Side-chain replacements in an antibody against a DUF982 protein

The antibody covered a mostly helical surface of its target, a DUF982 domain-containing protein from Nitrobacteraceae. Two helical stretches and the short loop between them presented a mixture of charged, polar and hydrophobic side chains.

Target sequence: MAWSDRFSDPIQIPNGDRIETLRDAGAYIARLPNCEYKTDAWRTATHLLIEAAEGAVSVELARFAILQAFAVEREKETLAL

Starting antibody Fv: VH: QVQLQESGPGLVKPSETLSLTCTVSGFSISGETWHWVRQAPGKGLEWLGVIGSGGQTEYNTPFTSRLTISVDTSKNQFSLKLSSVTAADTAVYYCARSESSTFAHWGQGTLVTVSS VL: EIVLTQSPDFQSVTPKEKVTITCRASQSVDTSLHWYQQKPDQSPKLLIKHASTLQSGIPSRFSGSGSGTDFTLTINSLEAEDAATYYCQQSRRSPPTFGQGTKLEIK

Nothing here was measured: the structures and changes in binding came from a structure prediction model and are, presumably, sensible estimates. Antibody residues are marked HC (heavy chain) or LC (light chain), with numbering sequential along each chain. Each round tested a variant against the working design, the best one up to that point.

Round 1 combined HC S30G, HC G31Y, HC Q56G and LC R92D. HC S30 had touched target D40, and the backbone at HC S30 and G31 had hydrogen-bonded to target R43 and T44. HC Q56 had rested against target L61, F64, A65 and Q68, while LC R92 had grazed the target loop. Predicted binding was greatly reduced. The model could not place the antibody reliably, and no single replacement could be blamed.

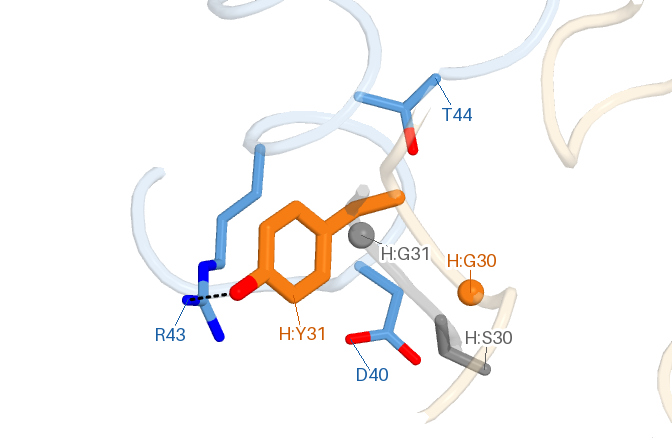
HC G31Y and S30G near target D40, R43 and T44, with old side chains in gray, new ones in orange and target residues in blue. Throughout, dashed lines are the polar contacts of just the one model drawn; a bond that most other predictions lack is treated as absent in the text.

Round 2 tried HC T33A, HC V50A, HC S101G and LC S94I. HC T33 had touched target L48, and HC V50 had brushed target V57 and L61. HC S101 had hydrogen-bonded to target E54, and LC S94 to the backbone of target G55 and A56. The set sharply reduced predicted binding. Its pose was uncertain, but trimming several side chains together may have removed too much support.

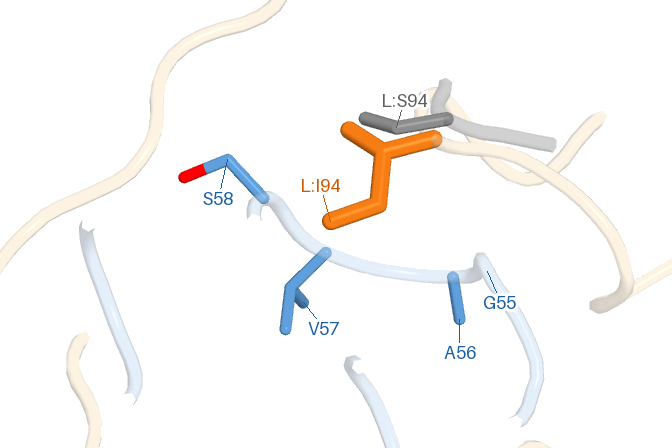
LC S94I, laid onto the earlier pose, with target G55, A56, V57 and S58.

Round 3 introduced HC S53L, HC E58W, HC S98Y and LC S94W. The original residues had formed hydrogen bonds with target T44, S58, E51 and the loop backbone, respectively. Predicted binding was reduced, and no dependable complex emerged. Each replacement put a bulkier, more hydrophobic group at a polar contact, which plausibly spoiled the fit.

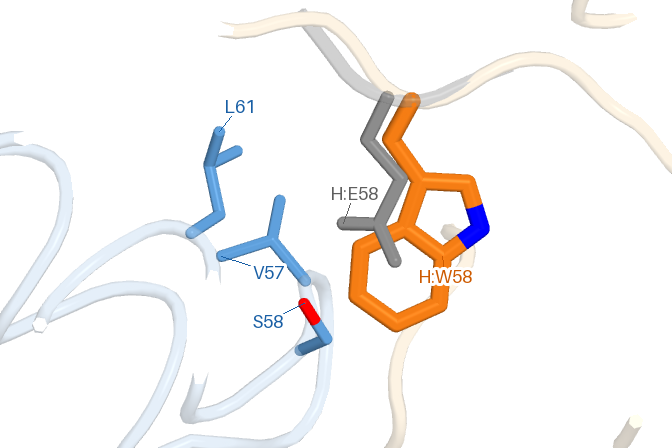
HC E58W, laid onto the earlier pose, with target V57, S58 and L61.

Round 4 made only HC S98T, in CDR-H3, where serine had hydrogen-bonded to target E51. Predicted binding was greatly reduced, and the new contacts could not be read with confidence. Threonine keeps the hydroxyl but adds a methyl group close to the backbone, so this position probably had very little spare room.

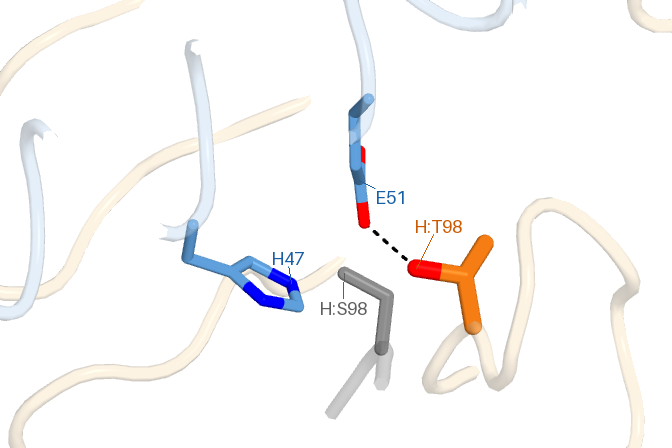
HC S98T with target H47 and E51.

Round 5 tested HC F27W, at a CDR-H1 position with no consistent target contact. This left predicted binding essentially unchanged. Tryptophan made no lasting contact either, presumably because it lay outside the interface, and the starting antibody remained the working design.

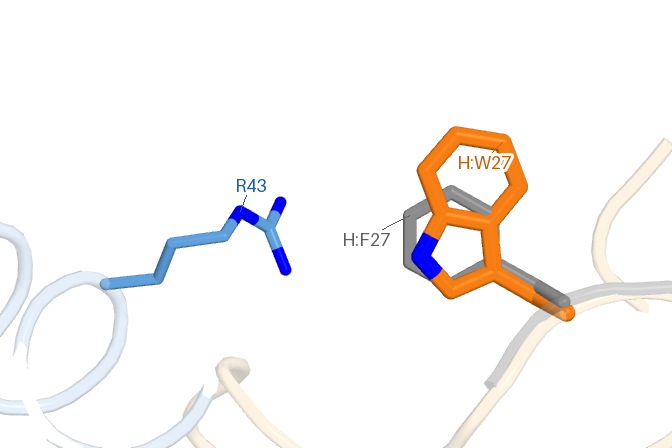
HC F27W with target R43.

Round 6 took HC G31Y on its own. The backbone of this CDR-H1 glycine had hydrogen-bonded to target T44. Predicted binding was strongly reduced, with no trustworthy pose. Glycine allows close approaches and unusual backbone angles, either of which tyrosine may have prevented. This replacement alone could have accounted for round 1.

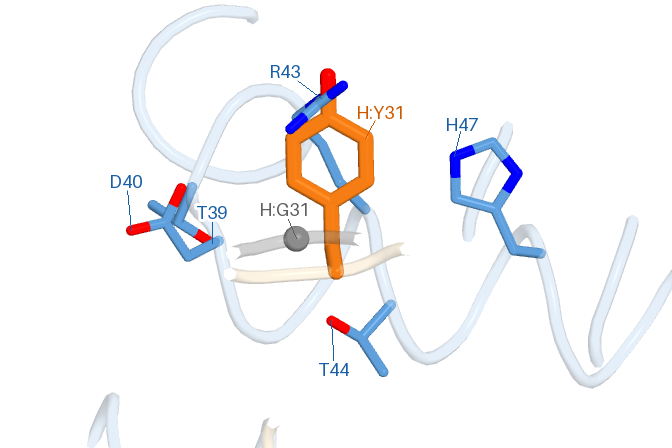
HC G31Y, laid onto the earlier pose, with target T39, D40, R43, T44 and H47.

Round 7 paired HC E58Q with HC S101H. The glutamate had touched target V57 and hydrogen-bonded to the side chain and backbone of target S58, while the serine had bonded to target E54. Together they greatly reduced predicted binding and left the placement unresolved. Neutral glutamine may have accepted hydrogen bonds less well, or histidine may have been too large.

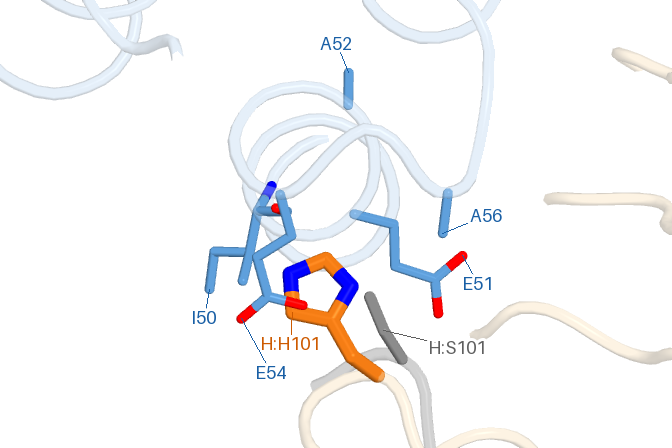
HC S101H, laid onto the earlier pose, with target I50, E51, A52, E54 and A56.

Round 8 combined HC G31Y, HC E58D, HC S100E and LC T53E. The first two positions had bonded to target T44 and S58, HC S100 had skimmed target E54, and LC T53 had made no stable contact. Predicted binding was again much reduced, and the pose was unreliable. Because HC G31Y was damaging alone, little could be learned about its companions.

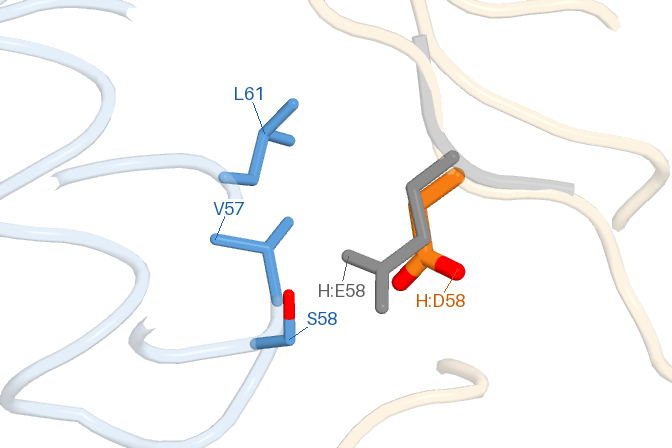
HC E58D, laid onto the earlier pose, with target V57, S58 and L61.

Round 9 made the single replacement HC T33I, in CDR-H1, where threonine had rested against target L48. Predicted binding was greatly improved, and this became the working design. Isoleucine lay against target H47, L48 and E51. It is branched like threonine but larger and wholly nonpolar, so it probably filled this patch of helix better. Elsewhere, HC E58 reached target L61 in place of HC Q56, the HC S101 backbone bonded to target E51, and HC G31 lost its bond to target T44.

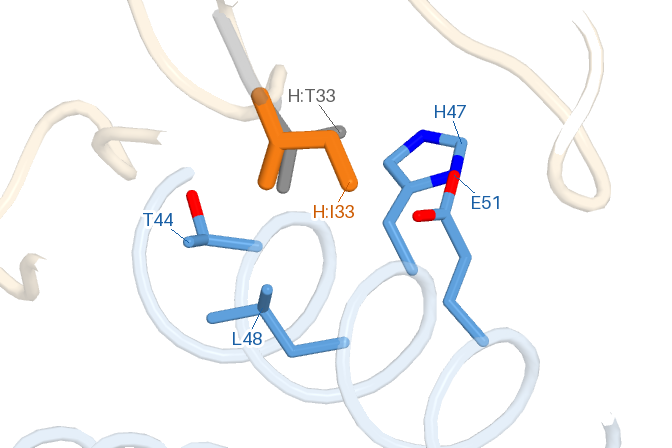
HC T33I with target T44, H47, L48 and E51.

Round 10 isolated HC E58D, in CDR-H2. Glutamate had hydrogen-bonded to target S58 and leaned on target L61. The change strongly reduced predicted binding. Aspartate only grazed those residues, although HC Q56 regained target L61. With the same charge but one methylene fewer, aspartate apparently lacked the necessary reach.

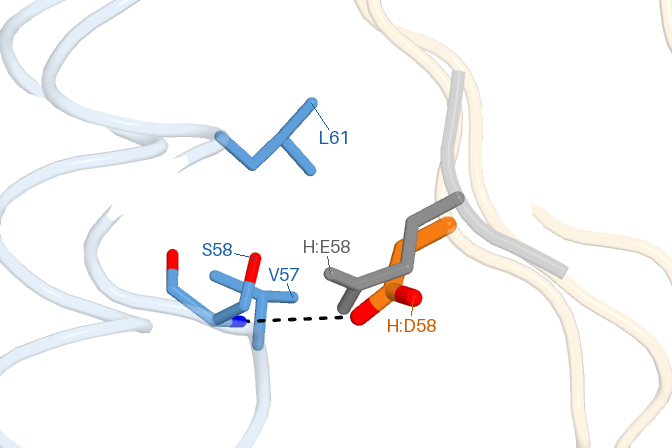
HC E58D with target V57, S58 and L61.

Round 11 brought together HC E32G, HC S100R, LC R92N and LC R93K. HC E32 had formed a salt bridge with target R43 and a hydrogen bond with target H47. HC S100 had brushed target I50, E51 and E54, and both LC arginines had made only glancing contacts, including with target G55. Predicted binding was improved, and all four were carried forward. HC R100 formed a salt bridge with target E54, HC G32 gave up the glutamate's bonds, and the LC replacements stayed peripheral. HC G31 also regained its bond to target T44. The new salt bridge was a plausible contributor, but was not tested alone.

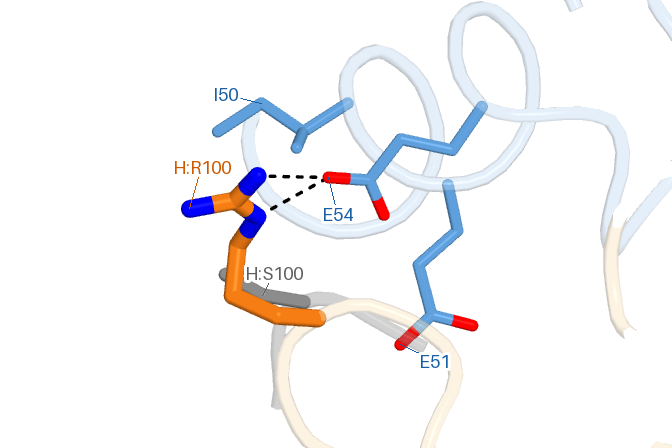
HC S100R with target I50, E51 and E54.

Round 12 tried HC G31Y, HC Q56G, HC S101F and LC N92D. HC G31 had bonded to target T44 and H47, HC Q56 had covered the patch around target F64, HC S101 had bonded to target E51 and E54, and LC N92 had grazed target E54 and G55. Predicted binding was severely reduced, without a credible pose. The tyrosine was again a suspect, possibly compounded by the bulky phenylalanine.

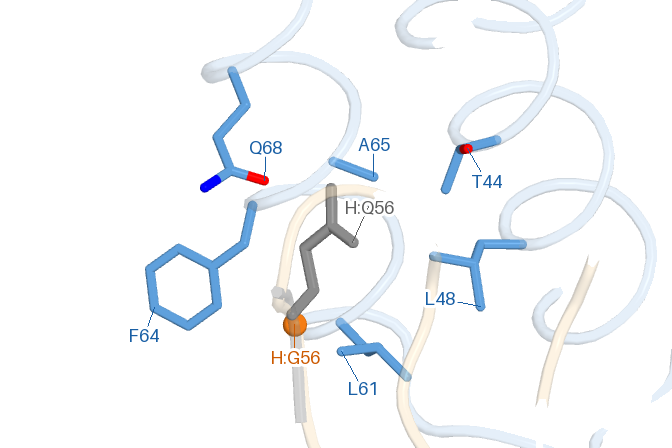
HC Q56G, laid onto the earlier pose, with target T44, L48, L61, F64, A65 and Q68.

Round 13 paired HC G32E with LC P96R, in CDR-L3. The glycine had made light contact with target T44, and the proline with target A56. The pair improved predicted binding and entered the working design. HC E32 recovered its bonds to target R43 and H47, while LC R96 formed a salt bridge with target E51. Among other shifts, HC E99 settled against target H47. Both replacements faced an opposite charge, which probably helped, though their shares could not be separated.

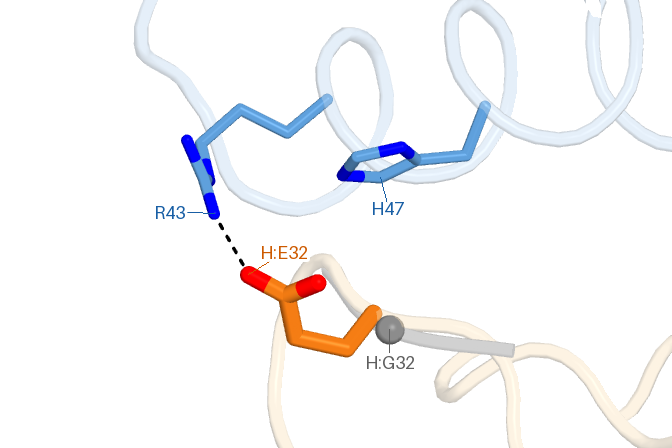
HC G32E with target R43 and H47.

Round 14 tested HC Q56V and HC S101R. The glutamine had touched target F64 and A65 and hydrogen-bonded to target Q68; the serine had bonded to target E51 and E54. Predicted binding was greatly reduced. Valine met target L61, F64 and A65 but lost the hydrogen bond. HC R101 formed a salt bridge with target E54, while HC R100 lost its own and HC S98 lost its bond to target E51. The added arginine may have displaced its neighbors from their partners.

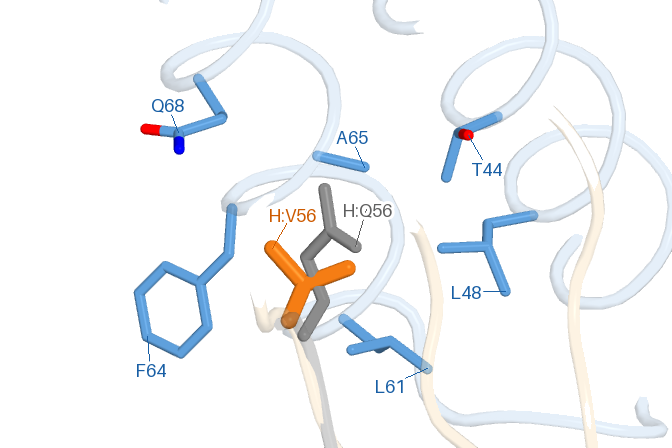
HC Q56V with target T44, L48, L61, F64, A65 and Q68.

Round 15 combined HC S30N, HC E58W, LC S91I and LC K93H. HC S30 had touched target D40, HC E58 had engaged target S58 and L61, LC S91 had shared a backbone hydrogen bond with target A56, and LC K93 had brushed target G55. Predicted binding was sharply reduced, and the model settled on no clear arrangement. Losing the glutamate was a likely factor, given round 10.

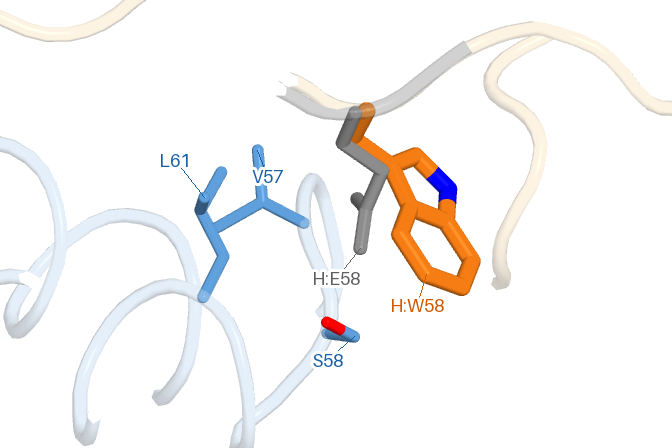
HC E58W, laid onto the earlier pose, with target V57, S58 and L61.

Round 16 made HC E32S and HC Q56G. The glutamate had bonded to target R43 and H47, and the glutamine had contacted target F64, A65 and Q68. Predicted binding was about unchanged, so the working design stayed. Serine only skimmed target T44 and H47, and glycine target L61 and F64. The contacts did not explain this tolerance, which suggested that neither original side chain was essential here.

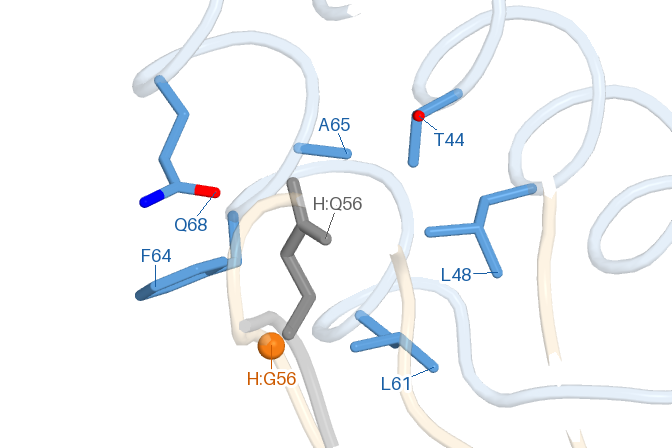
HC Q56G with target T44, L48, L61, F64, A65 and Q68.

Round 17 tried HC S98K, replacing the serine that had hydrogen-bonded to target E51. Predicted binding was strongly reduced. Lysine formed a salt bridge with the same glutamate, but HC E58 no longer sat snugly against target S58 and L61, and HC E99 left target H47. As with threonine, extra bulk seemed to disturb the fit, even with a complementary charge.

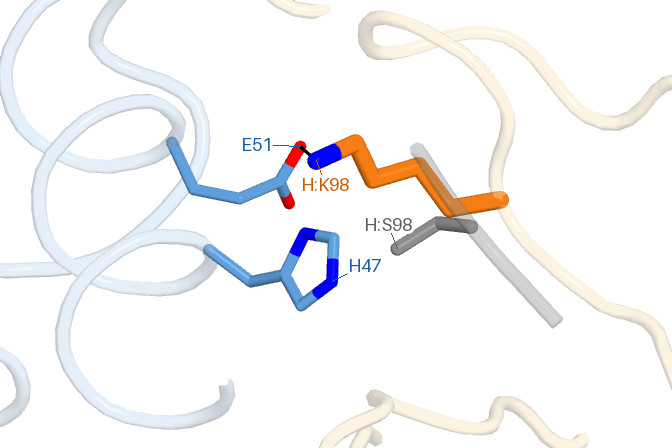
HC S98K with target H47 and E51.

Round 18 combined HC E32G, HC I33L, HC R100E and LC N92R. HC E32 and R100 had formed salt bridges with target R43 and E54, respectively, HC I33 had covered target H47, L48 and E51, and LC N92 had grazed target E54 and G55. The set reduced predicted binding. Leucine and the LC arginine kept their predecessors' partners, but both salt bridges disappeared. Since an earlier working design had carried HC G32, repulsion between HC E100 and the target glutamates seemed a likelier cause, though leucine's shape could also have mattered.

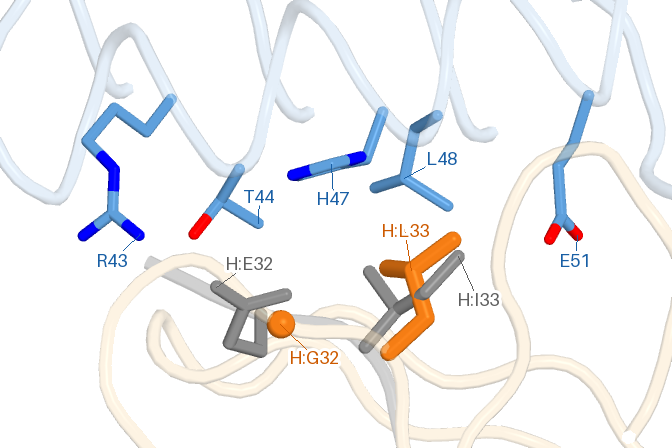
HC I33L and E32G with target R43, T44, H47, L48 and E51.

The best design overall came from round 13, with predicted binding greatly improved over the start and a confidently modelled interface. It carried HC T33I, HC S100R, LC R92N, LC R93K and LC P96R.

Final sequence: VH: QVQLQESGPGLVKPSETLSLTCTVSGFSISGEIWHWVRQAPGKGLEWLGVIGSGGQTEYNTPFTSRLTISVDTSKNQFSLKLSSVTAADTAVYYCARSERSTFAHWGQGTLVTVSS VL: EIVLTQSPDFQSVTPKEKVTITCRASQSVDTSLHWYQQKPDQSPKLLIKHASTLQSGIPSRFSGSGSGTDFTLTINSLEAEDAATYYCQQSNKSPRTFGQGTKLEIK

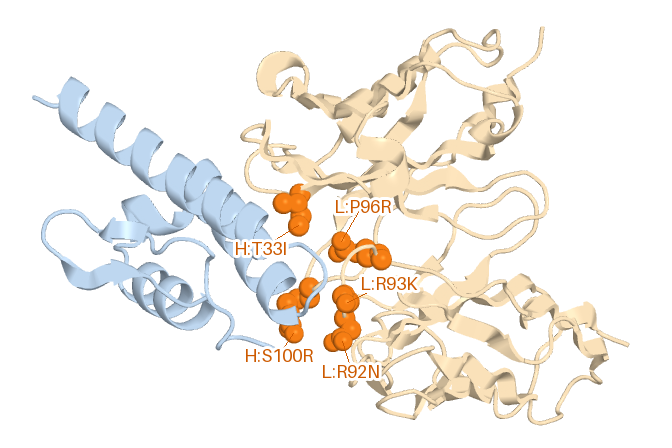
The whole final complex, with the target in pale blue, the antibody in pale orange and side chains that differ from the start as orange spheres.

For this target, the predictions favored a hydrophobic isoleucine at HC 33 against target H47, L48 and E51, and a glutamate at HC 58 long enough to hydrogen-bond to target S58. They also favored glycine at HC 31 and a small serine at HC 98 beside target E51. Single replacements supported each of these preferences. With less certainty, they favored arginines at HC 100 and LC 96 facing target E54 and E51, serine at HC 101, and intact backbone bonds from LC S91 and S94 to the target loop. HC 32 and HC 56 appeared more forgiving. The predictions argued against shortening HC E58, probably against an acidic residue at HC 100, and against adding bulk at the small, close-fitting positions, even when the larger side chain offered a salt bridge.